The binder covers a mostly greasy patch on the target, where one face of a helix meets the end of a strand and the loops beside it. Valines, alanines and a phenylalanine make up much of this patch, with a glutamate and a glutamine among its few polar side chains. The target is a RidA family protein from an unclassified Streptomyces, and the sequence shown may be one domain of it. The binder is a nanobody, a single antibody domain that reaches its target mainly through three loops, CDR1 to CDR3. The structures and the changes in binding described here all come from computation; none was measured.

Target sequence: MSGGPVFTSGQGPLDPATNEMPADFAAQATRVLSNLVAVFEAAGSSKDRIVKCTCYLSDRKNFPEFNRVYREFFADCSPLPARTTVVAQLVREGVLVEIDAVAEV

Starting nanobody: QVQLQESGGGLVQPGGSLRLSCIASGRTDDIFMMGWFRQVPGKERTFVSGIEVSSDAKYYVNSVKGRFTISRDRAKNTVYLQMNSLKPEDTAVYYCAAHSLFKHKLYWGQGTQVTVSS

Modelled complex:
Amino acid sequence: MSGGPVFTSGQGPLDPATNEMPADFAAQATRVLSNLVAVFEAAGSSKDRIVKCTCYLSDRKNFPEFNRVYREFFADCSPLPARTTVVAQLVREGVLVEIDAVAEV
Amino acid sequence: QVQLQESGGGLVQPGGSLRLSCIASGRTDDIFMMGWFRQVPGKERTFVSGIEVSSDAKYYVNSVKGRFTISRDRAKNTVYLQMNSLKPEDTAVYYCAAHSLFKHKLYWGQGTQVTVSS
Repeated sequence: MSGGPVFTSGQGPLDPATNEMPADFAAQATRVLSNLVAVFEAAGSSKDRIVKCTCYLSDRKNFPEFNRVYREFFADCSPLPARTTVVAQLVREGVLVEIDAVAEV
Repeated sequence: QVQLQESGGGLVQPGGSLRLSCIASGRTDDIFMMGWFRQVPGKERTFVSGIEVSSDAKYYVNSVKGRFTISRDRAKNTVYLQMNSLKPEDTAVYYCAAHSLFKHKLYWGQGTQVTVSS
């Protein structure tokens, strides 16, 4: 095992350069996933080395769309990261989704 | 382009401490995360610790948790690695790294040697 696992903090849908976020759920979910990958790339890892995602949605009605975005985002990975998804009241106003993750580095 | 300059390496006995510094200059507005990697001769460069520029979230590999602390001086565009309780297996060249968000690329410093031996 080279570096072992790295655990991210929860990643929200804010653009890290501008601190703005999209209003649309699918765009938020994509941004969160991209922010996760940026952390792991900075640690010398990659999307295909993510092993676990814990996903927090503000509304259960977004779960079907989340499922679609998540599967498309990881479509080139085998296996997909293990996933837990729950509904939770998220801390920041306007945030529809937050994810923390683990990858091998 | 981003330029990174490390300092603070040296020779220390087991159990000792060193503090590494890395000053970033140039086009730093695209940097998402800064951190430290290390390389032993004949082996791959491996991640040690990192800090997210915006959130100050900090990351460590298990082998250094509790012994190493990463920190940042935002005003000086400088990242530090405080290395305590050093062990012979920490001996390596330590590289500062900066991750460009838009280029999906790590920029590297020149490296600073850390040697832990009795």

Numbers run sequentially along each chain, so the nanobody's do not follow an antibody numbering scheme.

In the starting model, CDR1 places F32 against target residues P16, A38 and V39, and M33 against V39 and A42. In CDR2, E52 hydrogen-bonds to target Q11, while Y59 lies over V6, F7, T8 and V39 and hydrogen-bonds to S9. In CDR3, H99 sits on A38, E41 and A42 and hydrogen-bonds to E41; H104 also bonds to E41, L101 touches P16 and L106 touches A42. Framework residues F37, F47 and V61 complete the contact around V6, A43, G44 and G3. This design is the first reference, and an edit is carried forward only if it improves on the reference of the moment.

### E to Q at position 52

This CDR2 edit gives a better predicted binder, and it becomes the reference. E52 hydrogen-bonds to target Q11; Q52 keeps that bond and also rests against V39. The swap removes a negative charge while keeping the side chain's length, which probably suits a spot whose recorded neighbours are an uncharged amide and a valine.

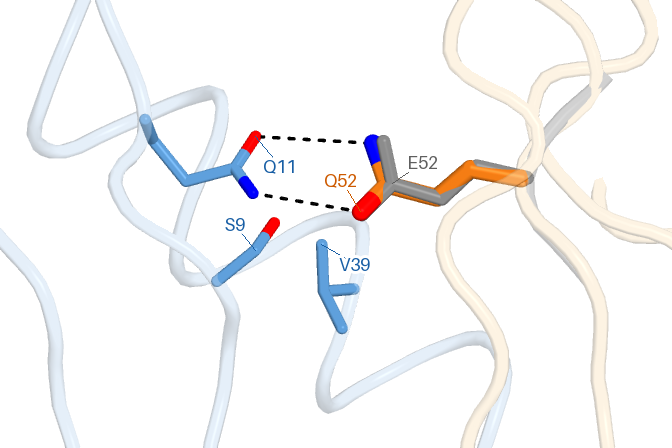
Close-up of E to Q at position 52, with the old side chain in gray, the new one in orange and target residues S9, Q11 and V39 in blue. The close-ups each come from a single predicted structure, whose polar contacts are dashed; the discussion ignores those that don't recur across predictions.

### Y to D at position 59

This variant is predicted to bind far more weakly, so the reference stands. Y59, also in CDR2, spreads over target V6, F7, T8 and V39 and hydrogen-bonds to S9, through both its side chain and its backbone. With D59 the model no longer settles on a dependable pose, so there are no new contacts to read. A likely reason is that a small, charged side chain is a poor replacement for an aromatic ring among hydrophobic neighbours.

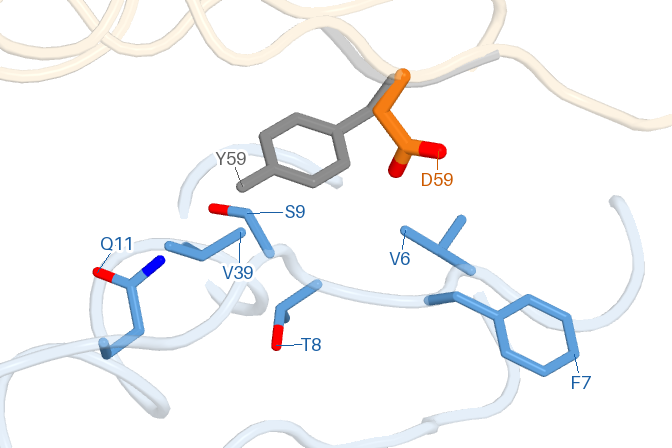
Close-up of Y to D at position 59, the variant laid onto the earlier design's pose, with target residues V6, F7, T8, S9, Q11 and V39.

### Y to E at position 59

Predicted affinity falls sharply here too, and Y59 stays. E is longer than D but carries the same negative charge, and again the model offers no trustworthy placement. The extra reach does not rescue the variant, which is consistent with charge being the problem beside V6, F7 and V39.

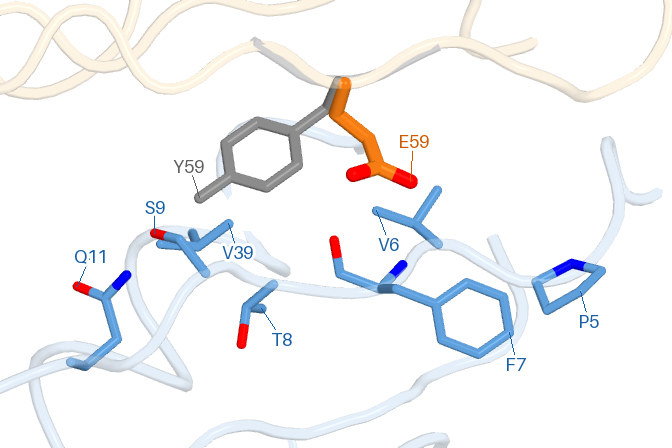
Close-up of Y to E at position 59, the variant laid onto the earlier design's pose, with target residues P5, V6, F7, T8, S9, Q11 and V39.

### Q to S at position 52

Much less likely to bind, by the model, this variant is set aside. In the reference, Q52 hydrogen-bonds to target Q11 and touches V39. S52 is also polar and uncharged, but much shorter, and it probably cannot span the same distance. The predicted pose is too uncertain to show what replaces those contacts.

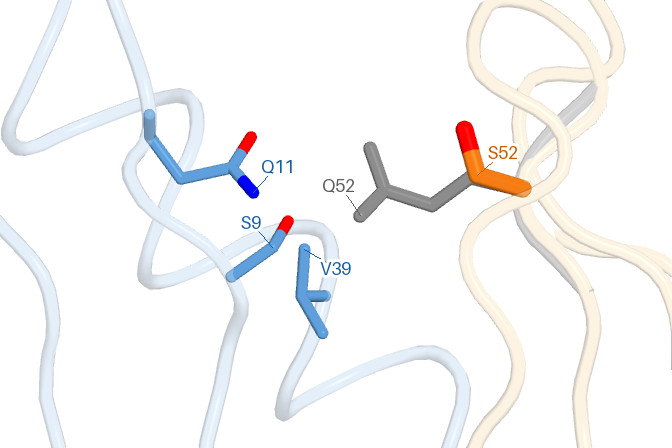
Close-up of Q to S at position 52, the variant laid onto the earlier design's pose, with target residues S9, Q11 and V39.

### F to L at position 102

The model sees no real difference in binding, and F102 is kept. This CDR3 residue only grazes target A17, and L102 makes no lasting contact with the target at all. With so little interface at stake, a neutral result is unsurprising.

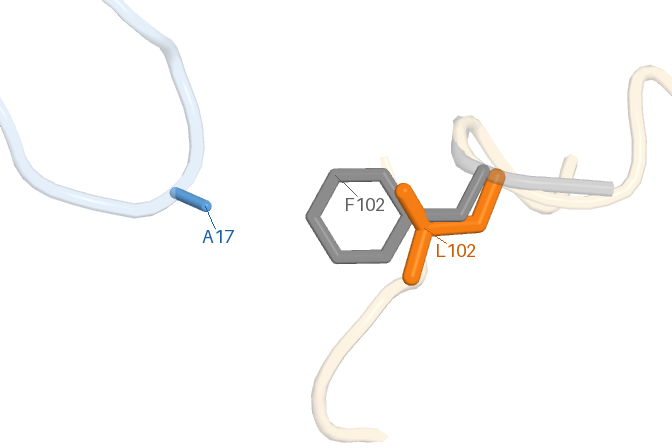
Close-up of F to L at position 102, with target residue A17.

### H to Y at position 99

This variant is predicted to bind more tightly, and Y99 joins Q52 in the reference. H99 lies in CDR3 against target A38, E41 and A42, with a hydrogen bond to E41. Y99 preserves all of these contacts, while H104 nearby loses its own bond to E41. The contact list therefore does not explain the gain; the larger aromatic surface of tyrosine may contribute.

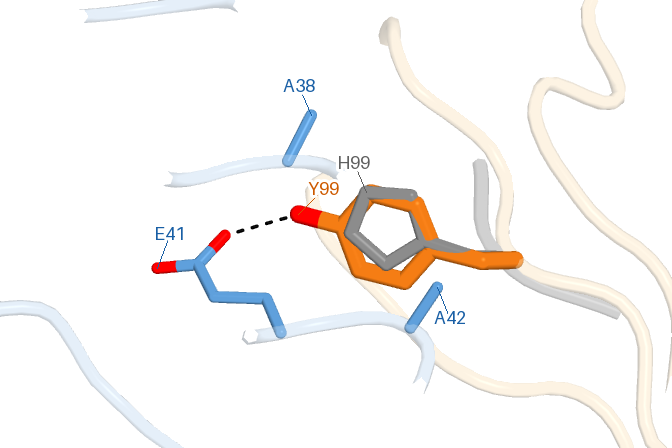
Close-up of H to Y at position 99, with target residues A38, E41 and A42.

### Y to F at position 59

This edit makes a poorer predicted binder, though the loss is smaller than with either acid at this position. F59 still covers target V6, T8 and V39, but its contact with F7 and both hydrogen bonds to S9 are gone. The ring remains and the hydroxyl does not, so the lost polar contact may be part of the cost. Y59 stays in the reference.

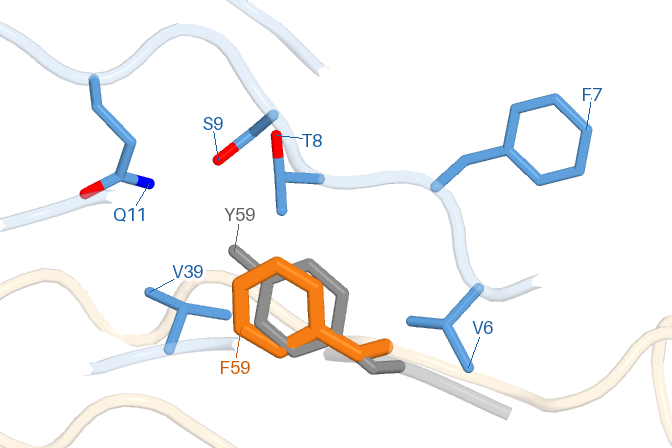
Close-up of Y to F at position 59, with target residues V6, F7, T8, S9, Q11 and V39.

### Y to M at position 99

Predicted affinity drops steeply, and Y99 is retained. Y99 combines contact with target A38, E41 and A42 with a hydrogen bond to E41. M99 is hydrophobic and fairly long, but it has neither an aromatic ring nor a hydroxyl to offer that glutamate. The modelled pose becomes unreliable, so the individual losses cannot be traced.

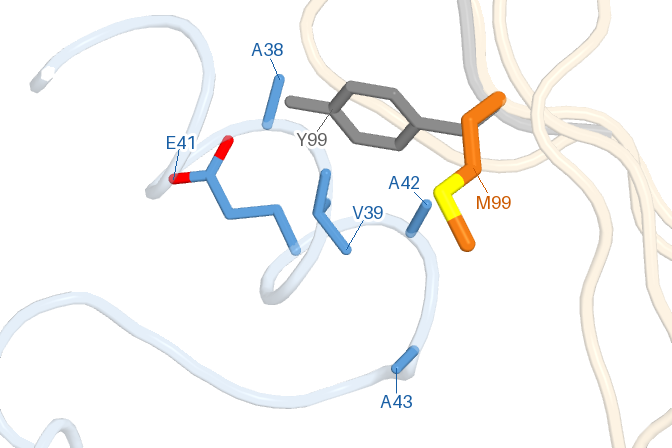
Close-up of Y to M at position 99, the variant laid onto the earlier design's pose, with target residues A38, V39, E41, A42 and A43.

### Y to L at position 59

Here the computed binding is about level with the reference, which stays as it is. L59 keeps only target V6 and V39, giving up F7, T8 and the hydrogen bonds to S9, while M33 gains contact with A43. Since F59 also loses those bonds and fares worse, they cannot by themselves decide the outcome at this position. The contacts do not settle why leucine is tolerated; its hydrophobic character at least suits the two valines.

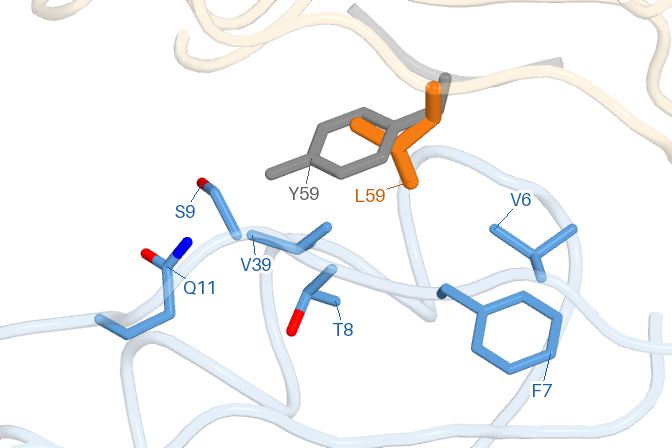
Close-up of Y to L at position 59, with target residues V6, F7, T8, S9, Q11 and V39.

### M to A at position 33

This CDR1 edit leads to far weaker predicted binding, and M33 remains. M33 reaches target V39 and A42; the shorter A33 touches only A42. Contacts disappear elsewhere as well: Q52 loses its bond to Q11, V61 leaves G3 and L106 leaves A42. The missing bulk probably leaves this part of the interface poorly filled.

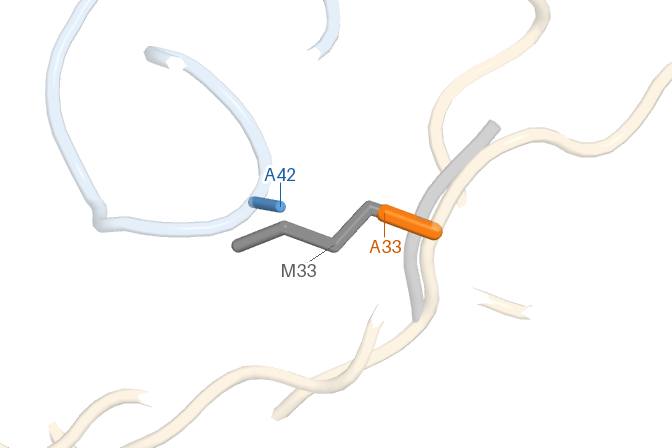
Close-up of M to A at position 33, the old binder laid onto the new pose, with target residue A42.

### H to K at position 104

Predicted affinity holds steady, and H104 stays. In the current reference this CDR3 histidine makes only slight contact with target E41. K104 has a positive charge that could in principle attract the glutamate, yet the model shows no stable contact between them, which fits the flat result.

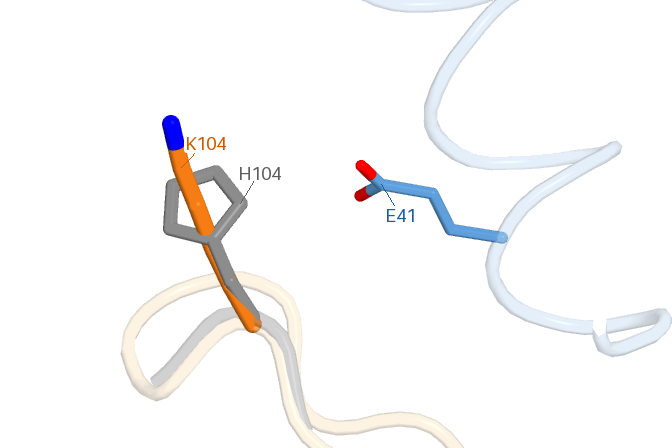
Close-up of H to K at position 104, with target residue E41.

### L to Y at position 106

The outcome is a poorer predicted binder, so L106 is kept. L106 touches target A42. Y106 does too, and its side chain adds hydrogen bonds to the backbone of E41 and G44. The interface also shifts: F32 moves from P16 to A42, V61 gains G4, and N62 forms a backbone bond with P5, while Q52 loses its bond to Q11 and Y59 its contact with F7. The bulkier side chain may be gaining its bonds at the expense of contacts elsewhere.

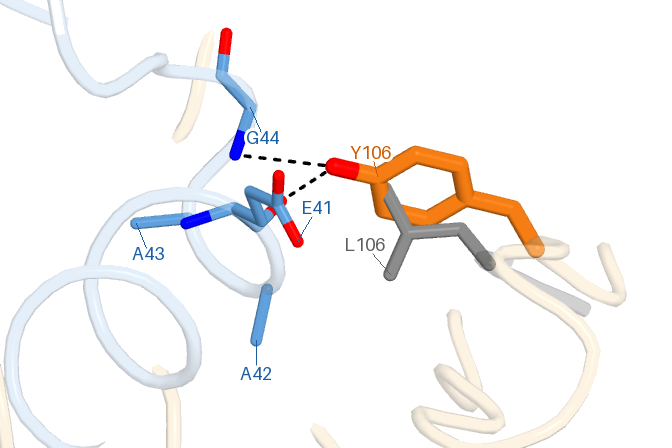
Close-up of L to Y at position 106, with target residues E41, A42, A43 and G44.

### Y to S at position 99

This variant is much less likely to bind, by the model, and Y99 holds its place. S99 retains a hydroxyl but loses the ring, and with it most of the surface that could cover target A38 and A42. No dependable pose emerges. A hydroxyl on so small a side chain is evidently not enough in the model.

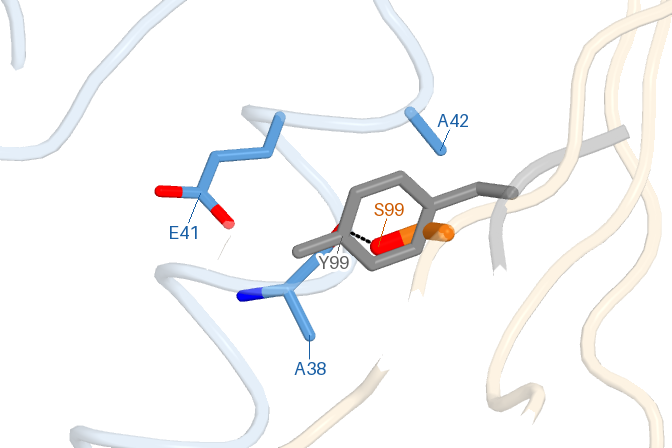
Close-up of Y to S at position 99, with target residues A38, E41 and A42.

### Y to Q at position 99

Again the predicted loss is large, and the reference is unchanged. Q99 is longer than serine and can hydrogen-bond, so in principle it could still engage target E41. It lacks the aromatic surface, however, and the model finds no secure placement for it.

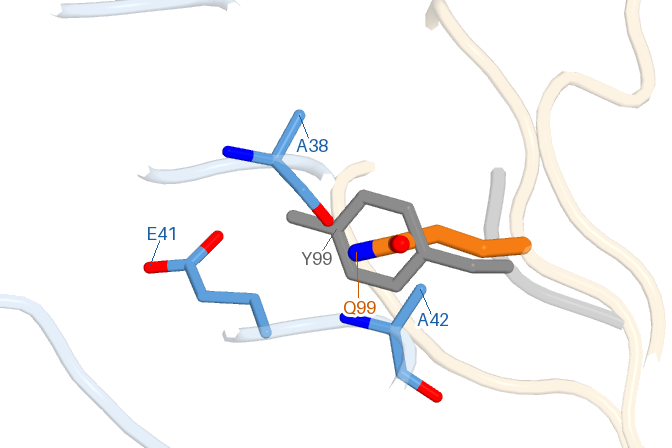
Close-up of Y to Q at position 99, the variant laid onto the earlier design's pose, with target residues A38, E41 and A42.

### Y to L at position 99

The model expects much weaker binding from this edit as well, and Y99 stays. L99 could offer a hydrophobic surface to target A38 and A42 but no hydrogen bond to E41. As with methionine, the pose is not dependable, and greasy character alone does not stand in for tyrosine.

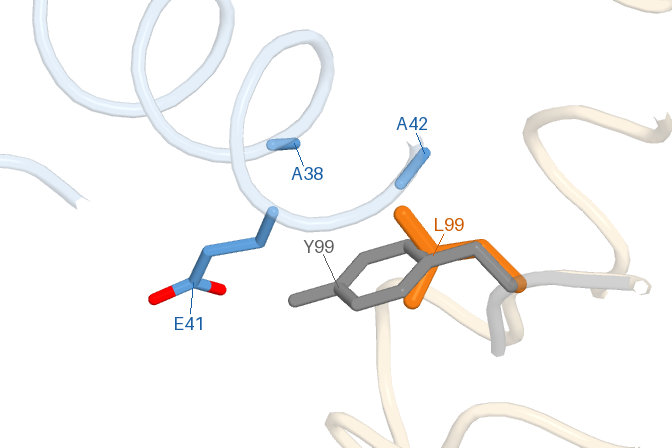
Close-up of Y to L at position 99, the variant laid onto the earlier design's pose, with target residues A38, E41 and A42.

### L to N at position 101

Binding is predicted to be essentially unchanged, and L101 is kept. This CDR3 leucine touches target P16, whereas N101 turns up against A38 instead. One small contact replaces another, which may be why the polar swap costs nothing noticeable.

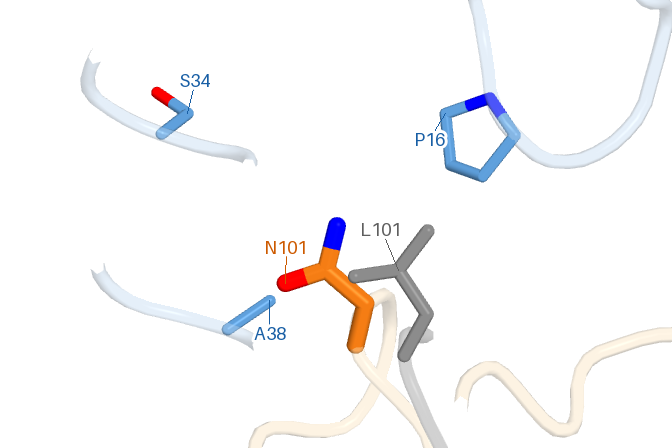
Close-up of L to N at position 101, with target residues P16, S34 and A38.

### F to I at position 32

By the model, this variant and the reference are roughly equal, so F32 remains. F32 in CDR1 touches target P16, A38 and V39; I32 keeps only P16. The contacts alone would suggest a loss, and they do not explain why none is predicted.

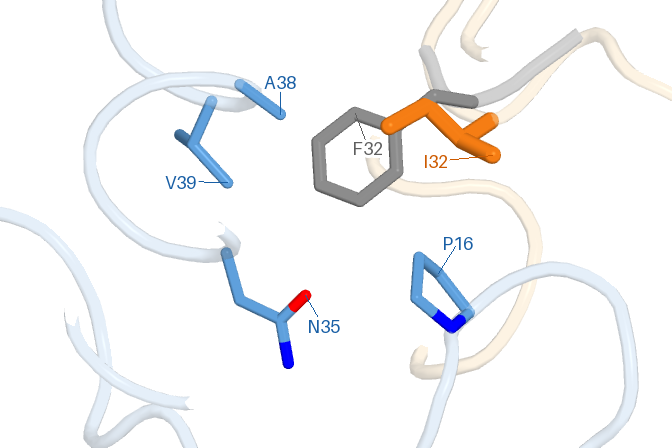
Close-up of F to I at position 32, with target residues P16, N35, A38 and V39.

### Q to L at position 52

This edit is predicted to weaken binding greatly, and Q52 stays. L52 cannot make the hydrogen bond to target Q11 and has only a faint contact with V39. M33 gains A43 and V61 gains G4, but Y59 loses F7 and Y99 loses A38. Losing the polar end of the side chain is the likeliest cause.

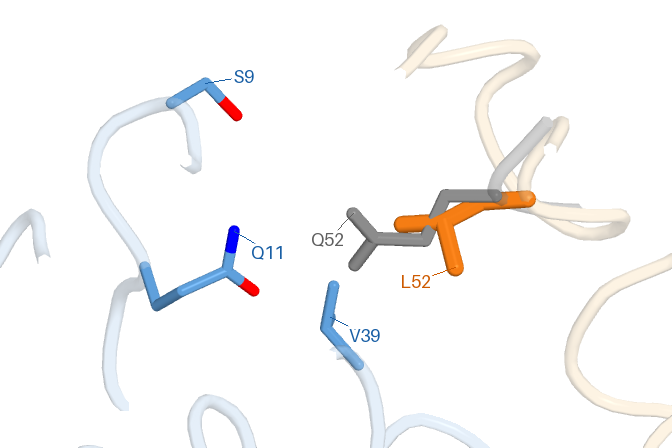
Close-up of Q to L at position 52, with target residues S9, Q11 and V39.

### The final design

The best design overall is the starting nanobody with two edits, E to Q at position 52 and H to Y at position 99. It is predicted to bind far more tightly than the start, and its modelled interface is confident.

Final nanobody: QVQLQESGGGLVQPGGSLRLSCIASGRTDDIFMMGWFRQVPGKERTFVSGIQVSSDAKYYVNSVKGRFTISRDRAKNTVYLQMNSLKPEDTAVYYCAAYSLFKHKLYWGQGTQVTVSS

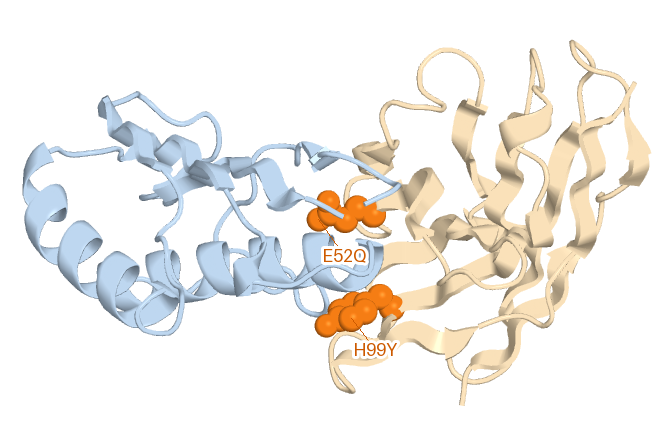
The whole final complex, with the target in pale blue, the binder in pale orange and the side chains that differ from the start as orange spheres.

### What this target wants from a binder

The predictions favor a binder that covers the hydrophobic patch and meets its few polar groups precisely. Position 99 is the most demanding: facing A38, E41 and A42, it calls for an aromatic side chain that can also hydrogen-bond to E41. Tyrosine is preferred over histidine, while M, S, Q and L, each lacking the ring, all fare much worse.

Position 52 favors a side chain that is long, polar and uncharged, able to reach Q11. Glutamate is workable but weaker by prediction, serine is probably too short, and leucine cannot make the bond. Position 59, over V6 and V39, should avoid negative charge; tyrosine and leucine come out level there and phenylalanine somewhat behind, an order the contacts do not fully explain.

Position 33 needs more bulk than alanine to fill the space by V39 and A42. At position 106, leucine is favored over tyrosine, a caution that added hydrogen bonds do not guarantee a gain if contacts elsewhere are disturbed. Positions 32, 101, 102 and 104 tolerate the single swap tried at each, so they look like freer places to adjust other properties, though other side chains there remain untested.